User: The target is Defective in cullin neddylation protein from Helotiales, possibly a single domain.

Target sequence: MPPNGQQRSMLNEFMQITGVSERNALKILKSAGWKLETACDSFFQGNGTPAQAKEKESLTRLFESYRTSNDDADMVGVDGTMKYFGDDLGINLEGVEFLIPCEIIQVPSIGEMTKDGFVEGWKNLGLDTLPKQKEYISKAKDSLSTDVDLFKRVYKHTFVCAREKGQKALSLELASVYWELLFNSPGRTWKTGSTDWIKLWLEFLGQNWKKSVNKDLWNQTYQFHAKTVEDESLSFWTEDSAWPSVIDEFVAWVKKNRGDSEEVGETMETD

Starting nanobody, numbered sequentially: EVQLVESGGGLVQAGGSLRLSCVASGINIKTNLMAWYRQPPGNERDWVATIFFFITRYADSVKGRFTVSRDNAKNTLYLQMNSLEPEDTATYYCWDEARDIWGQGTLVTVSS

Expert: Every structure and binding effect here is a computed prediction, not a measurement.

User: The first mutant changes the binder's leucine 33 to glutamate and phenylalanine 53 to methionine. Leu33 touches the target's Glu173 and Leu174, and Phe53 its Val78, Met82 and Ile110. True or false: it binds about as well as the start?

Expert: False; predicted binding is far worse, with no reliable pose. Glutamate may be repelled by the target's Glu173, and methionine lacks a flat ring for the hydrophobic patch. The starting design stays.

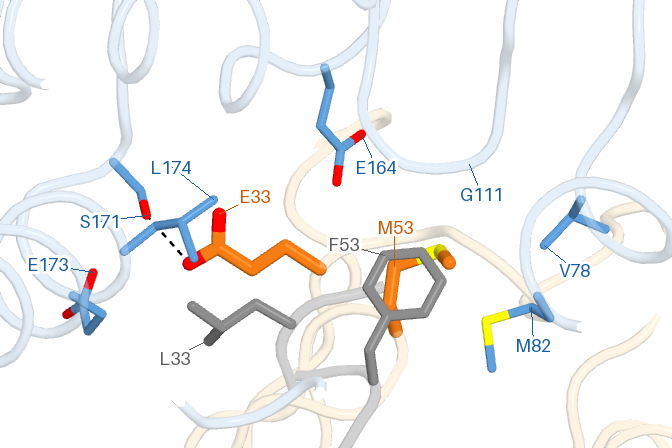
Leucine 33 to glutamate and phenylalanine 53 to methionine near target Glu173 and Met82, with old side chains gray, new ones orange and target residues blue. In every panel, a dashed line is a polar contact in that particular model; the discussion ignores those that don't recur across predictions.

User: Does phenylalanine 52 to valine with glutamate 97 to histidine keep, gain or lose binding? In CDR2, Phe52 meets target Ile110, Leu174 and Tyr178. In CDR3, Glu97 hydrogen-bonds to target Ser171, touches Leu174 and lies near Glu164.

Expert: It likely gains, becoming the best design so far. Val52 rests on the target's Leu174 and Val177, while His97 hydrogen-bonds to its Glu164, Ser171 and Glu173. The binder's Phe53 also reaches target Leu93 and Phe98, so the smaller valine may let CDR2 settle in, though either mutation could be responsible.

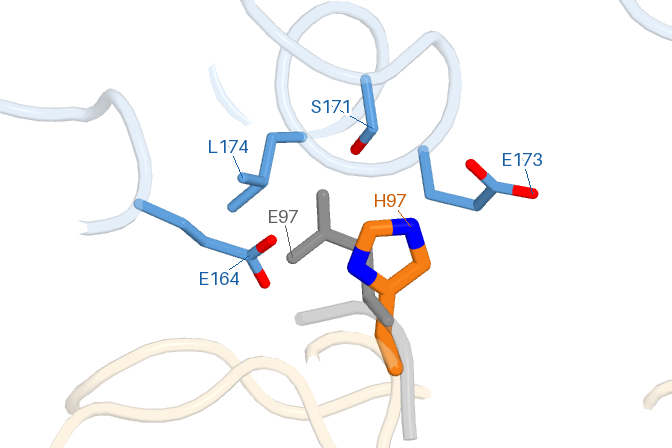
Glutamate 97 to histidine beside target Glu164, Ser171 and Glu173.

User: Should I worry about threonine 50 to isoleucine with valine 52 to arginine? Thr50 grazes target Val177, and Val52 contacts Leu174 and Val177.

Expert: Yes, binding is predicted to worsen sharply, and the complex cannot be modelled confidently. A long, charged arginine probably suits that nonpolar spot poorly, though isoleucine may contribute.

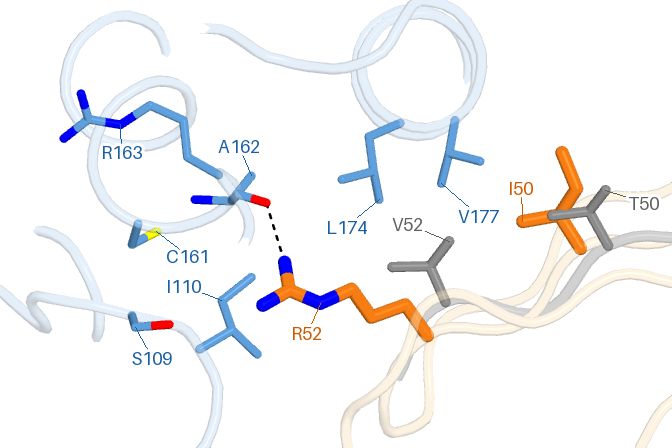
Valine 52 to arginine and threonine 50 to isoleucine near target Leu174 and Val177.

User: Where does leucine 33 to phenylalanine with phenylalanine 54 to proline stand against the best design so far? Leu33 touches target Glu173 and Leu174; Phe54 touches Met82, Leu93 and Glu94.

Expert: Far behind, by prediction. Phe33 keeps the same partners, Pro54 meets target Leu93 and Phe98, and the binder's Lys30 loses its salt bridge to target Asp79. Proline may reshape CDR2 and shift the binder.

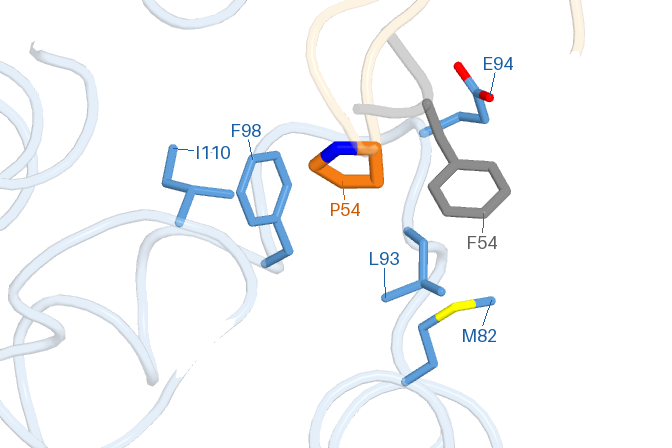
Phenylalanine 54 to proline among target Met82, Leu93, Glu94 and Phe98.

User: Estimate the effect of valine 52 to glycine with histidine 97 to arginine. Val52 contacts target Leu174 and Val177; His97 bonds with Glu164, Ser171 and Glu173.

Expert: It likely impairs binding severely, and no dependable pose emerges. Glycine removes a hydrophobic contact, and arginine may be too long despite the attractive charges nearby.

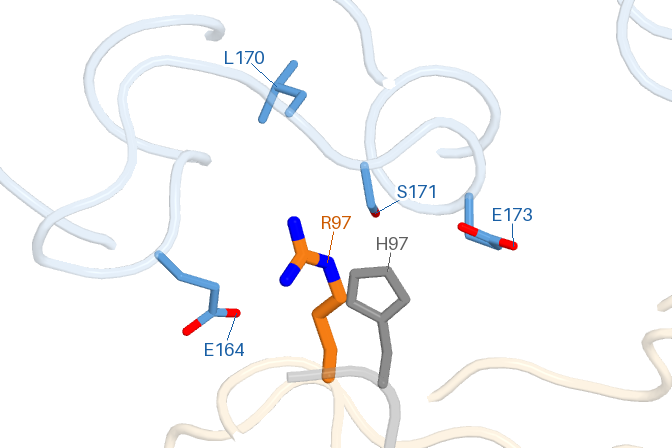
Histidine 97 to arginine near target Glu164, Ser171 and Glu173.

User: Is binding impaired by threonine 31 to asparagine with phenylalanine 54 to glycine? Thr31, in CDR1, touches target Val78, and Phe54 covers Met82, Leu93 and Glu94.

Expert: Yes, heavily in the prediction, which leaves the placement uncertain. Losing the ring plausibly uncovers the target's Leu93 and loosens CDR2.

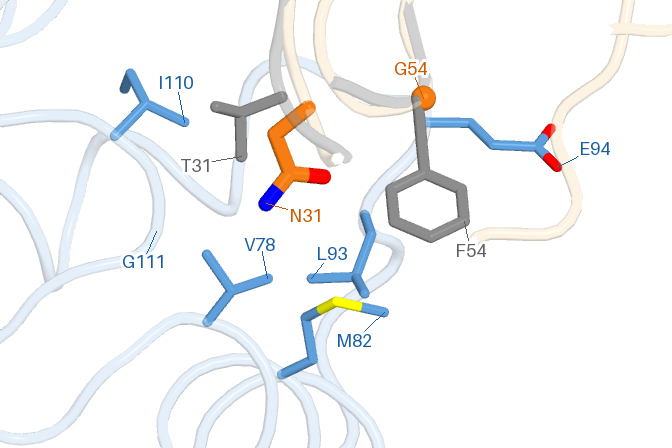
Threonine 31 to asparagine and phenylalanine 54 to glycine, overlaid on the earlier pose near target Val78 and Leu93.

User: Take leucine 33 to valine with phenylalanine 54 to alanine, at the contacts with target Glu173 and Leu174 and with Met82, Leu93 and Glu94, respectively. True or false: binding stays about equal?

Expert: False; it is computed to be far worse, without a convincing pose. Both side chains shrink and may no longer reach their partners.

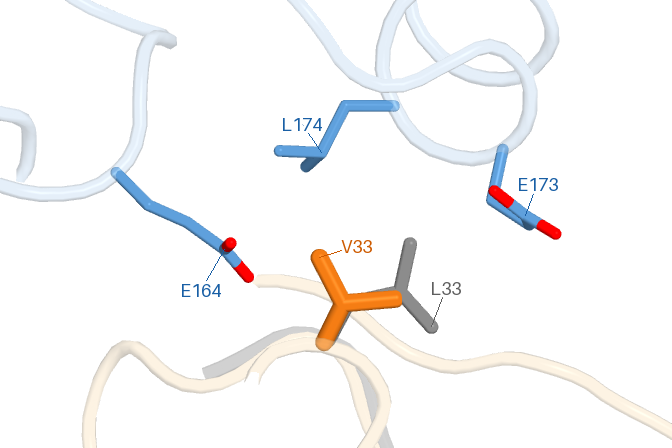
Leucine 33 to valine, overlaid on the earlier pose beside target Glu173 and Leu174.

User: Does threonine 31 to asparagine with histidine 97 to glutamate keep, gain or lose binding? Thr31 meets target Val78; His97 bonds with Glu164, Ser171 and Glu173.

Expert: It likely keeps it, and the best design so far stands. Asn31 only brushes Val78. Glu97 retains the Ser171 bond but lies near the like charges of Glu164 and Glu173, so histidine's extra bonds seem dispensable. Asparagine's tolerance here also points to Gly54 as the earlier problem.

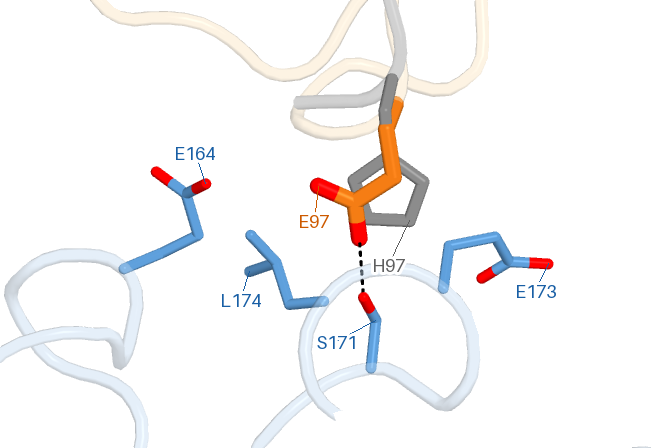
Histidine 97 to glutamate beside target Glu164, Ser171 and Glu173.

User: Could isoleucine 55 to leucine with histidine 97 to glutamate wreck binding? Ile55 sits among target Phe98, Val177, Tyr178 and Leu181, and His97 has those same hydrogen bonds.

Expert: No, predicted binding improves, and both mutations carry forward. Leu55 keeps those partners and adds target Glu94, while Glu97 again bonds with Ser171. Leucine's branching may fit this hydrophobic pocket better. It is the likelier contributor, since Glu97 brought no gain in the previous pairing.

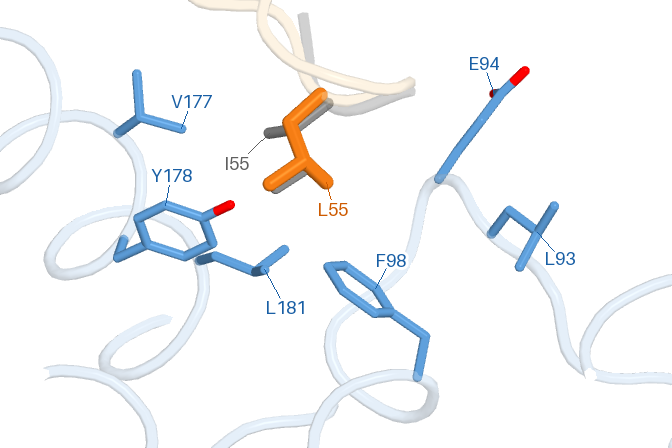
Isoleucine 55 to leucine among target Glu94, Phe98, Val177, Tyr178 and Leu181.

User: Where does valine 52 to threonine with arginine 57 to serine stand? Val52 now touches target Val177. Arg57 lies along Ser176 and Val177 and forms a salt bridge with Glu180.

Expert: Far behind the best design so far in the modelling, with no trustworthy pose. Serine cannot replace the salt bridge, and threonine brings a hydroxyl to a nonpolar contact; either could hurt.

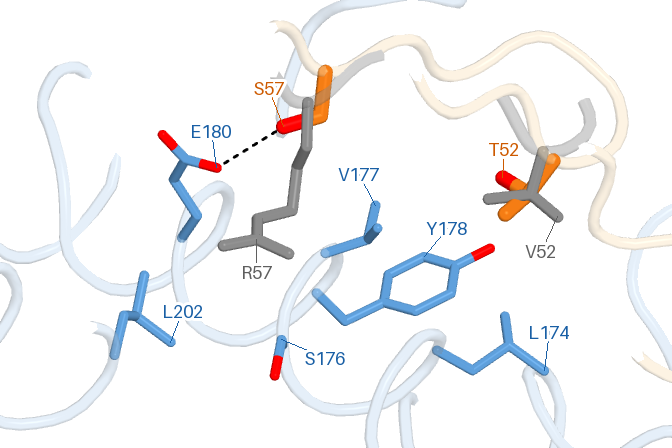
Arginine 57 to serine and valine 52 to threonine near target Val177 and Glu180.

User: Estimate the effect of lysine 30 to serine with alanine 98 to arginine. Lys30 touches target Val78 and pairs with Asp79; Ala98 skims Glu164.

Expert: It likely maintains binding, and is not carried forward. Ser30 has no lasting contact, but Arg98 forms a salt bridge with the target's Glu164. One charge pair may make up for the other.

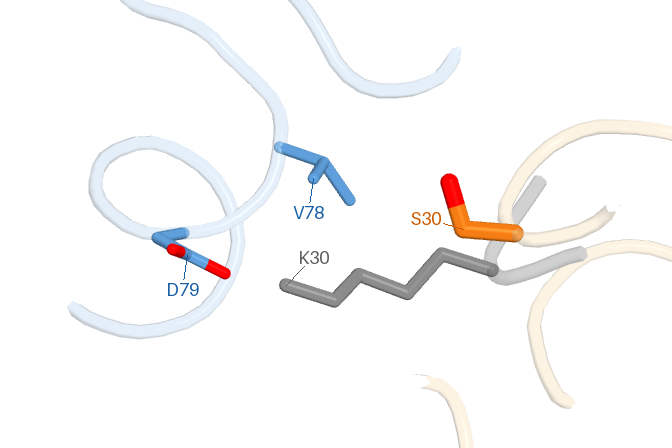
Lysine 30 to serine near target Val78 and Asp79.

User: Is binding impaired by leucine 33 to phenylalanine with leucine 55 to isoleucine? Leu33 meets target Glu173 and Leu174; Leu55 meets Glu94, Phe98, Val177, Tyr178 and Leu181.

Expert: Yes, it is predicted to be weaker. Phe33 keeps its partners, but Ile55 loses Glu94. The binder's Arg57 also leaves target Ser176 and Val177, and its Trp95 leaves Glu173. This fits a preference for leucine at 55, though the bulkier Phe33 may also nudge its neighbours away.

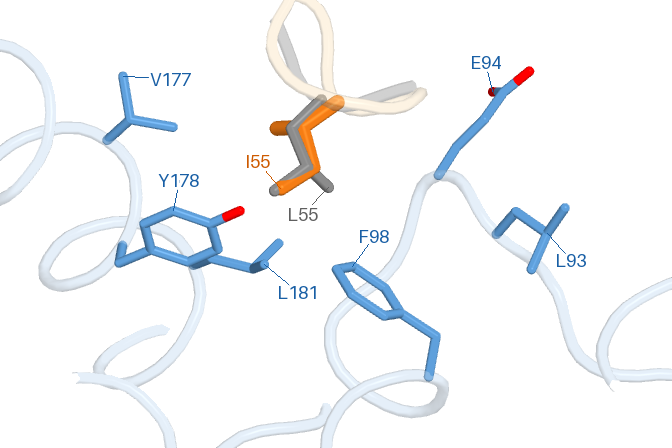
Leucine 55 to isoleucine near target Glu94, Phe98 and Leu181.

User: Consider arginine 57 to threonine with alanine 98 to serine. Arg57 touches target Ser176 and Val177 and pairs with Glu180; Ala98 grazes Glu164. True or false: binding is about equal?

Expert: False; modelled binding is worse. Thr57 scarcely reaches Glu180, while Ser98 grazes Glu164 as alanine did. Losing arginine's charge and reach is the probable cause.

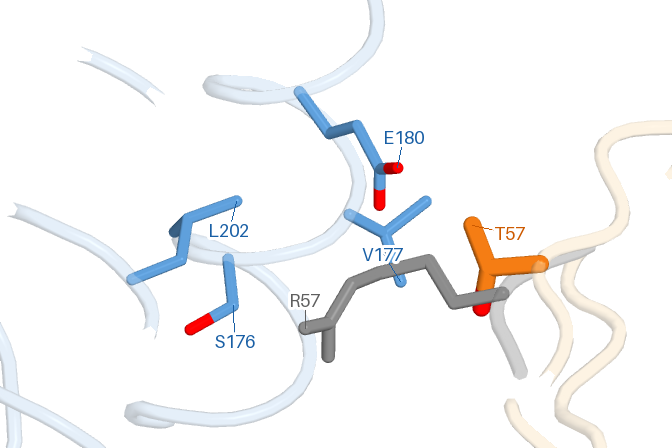
Arginine 57 to threonine near target Ser176, Val177 and Glu180.

User: Does lysine 30 to arginine with asparagine 32 to aspartate keep, gain or lose binding? Lys30 contacts target Val78 and Asp79; Asn32 has no consistent partner.

Expert: It likely gains, becoming the best design so far. Arg30 keeps the Val78 contact and Asp79 salt bridge, Asp32 stays off the target, and the binder's Glu97 rests against target Ser171. Arginine may pair more favorably with aspartate, but the contacts do not clearly explain the gain.

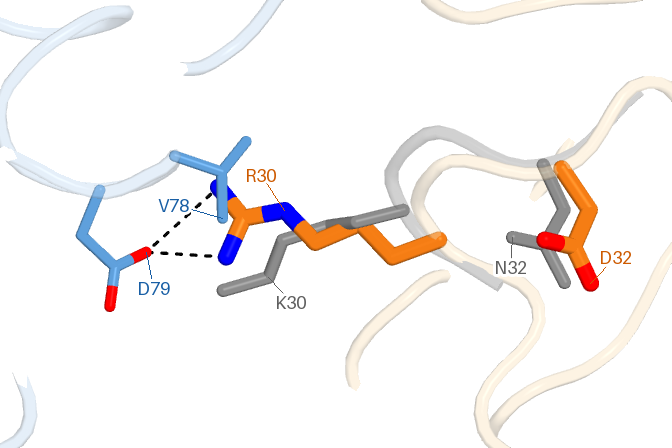
Lysine 30 to arginine and asparagine 32 to aspartate, with target Val78 and Asp79.

User: Should phenylalanine 54 to isoleucine with leucine 55 to tyrosine worry me? Phe54 touches target Leu93 and Glu94, and Leu55 fills the pocket by Phe98 and Leu181.

Expert: Yes, predicted binding drops steeply, and the pose is unresolved. Tyrosine may overfill the pocket, and isoleucine may not replace the flat ring.

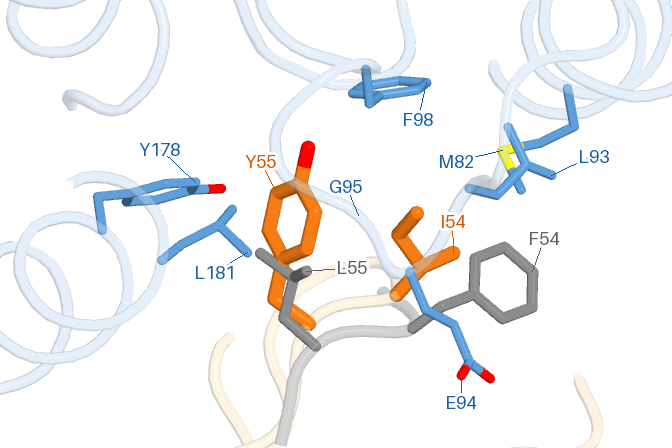
Leucine 55 to tyrosine and phenylalanine 54 to isoleucine near target Leu93, Phe98 and Leu181.

User: Where does leucine 33 to threonine with arginine 57 to proline stand? Leu33 contacts target Glu173 and Leu174; Arg57 contacts Ser176, Val177 and Glu180.

Expert: Far behind in the prediction, with no clear docking position. Threonine offers less nonpolar surface, while proline removes the salt bridge and may strain the backbone.

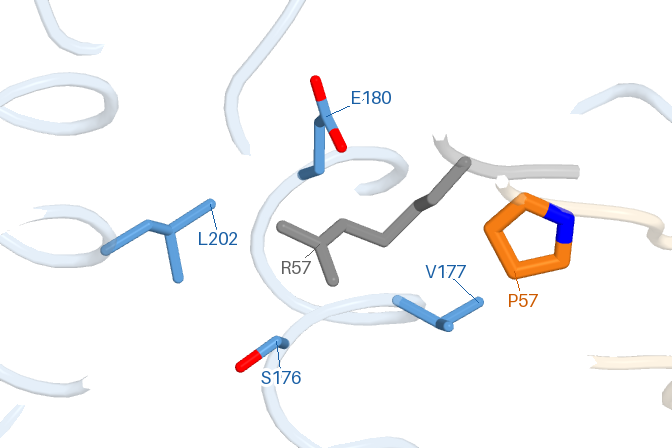
Arginine 57 to proline near target Ser176, Val177 and Glu180.

User: Estimate the effect of threonine 31 to valine with tryptophan 95 to lysine. Thr31 touches target Val78, and Trp95 lies against Glu173.

Expert: It likely impairs binding greatly. Val31 still meets Val78, but Lys95 finds no stable partner, and the binder's Glu97 loses its bond to target Ser171. Tryptophan's broad ring may hold CDR3 in place in a way a positive charge cannot.

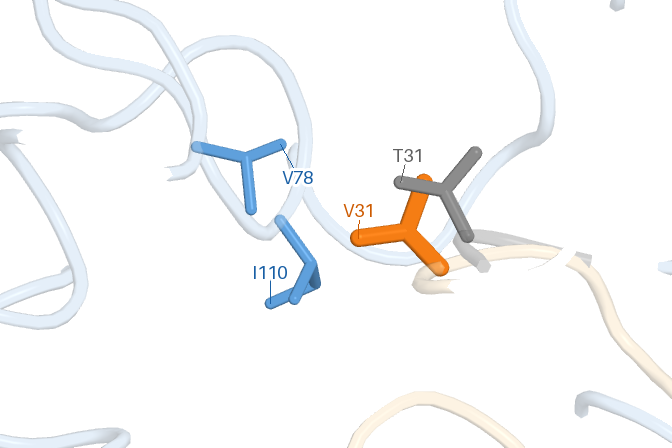
Threonine 31 to valine near target Val78 and Ile110.

User: Which design is best overall, and what does this target want?

Expert: The best carries lysine 30 to arginine, asparagine 32 to aspartate, phenylalanine 52 to valine and isoleucine 55 to leucine, with position 97 back at glutamate. Its interface is confidently modelled, and it is predicted to bind far better than the start.

Final sequence: EVQLVESGGGLVQAGGSLRLSCVASGINIRTDLMAWYRQPPGNERDWVATIVFFLTRYADSVKGRFTVSRDNAKNTLYLQMNSLEPEDTATYYCWDEARDIWGQGTLVTVSS

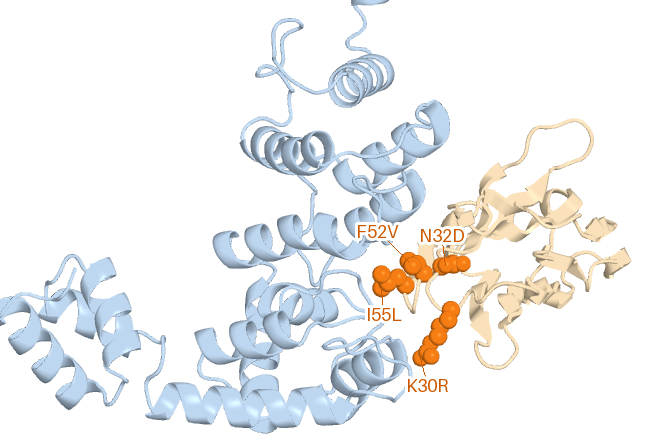
The final complex, target pale blue and binder pale orange, with side chains that differ from the start as orange spheres.

The predictions favor a hydrophobic CDR2: compact valine at 52 against target Val177, phenylalanine at 53 against Met82 and Ile110, another at 54 against Leu93 and Glu94, and leucine at 55 in the pocket of Phe98, Val177, Tyr178 and Leu181. They also favor the binder's Leu33 and Trp95 against the target helix bearing Glu173.

Around this core, they favor arginines at 57 and 30, paired with target Glu180 and Asp79. Position 97 accepts glutamate or histidine, both bonding with target Ser171, and position 31 seems tolerant of asparagine.

Since the mutations came in pairs, individual effects remain inferences. Still, the predictions argue against glycine or polar side chains at 52, tyrosine at 55, shortening Arg57, and replacing Leu33, Phe54 or Trp95.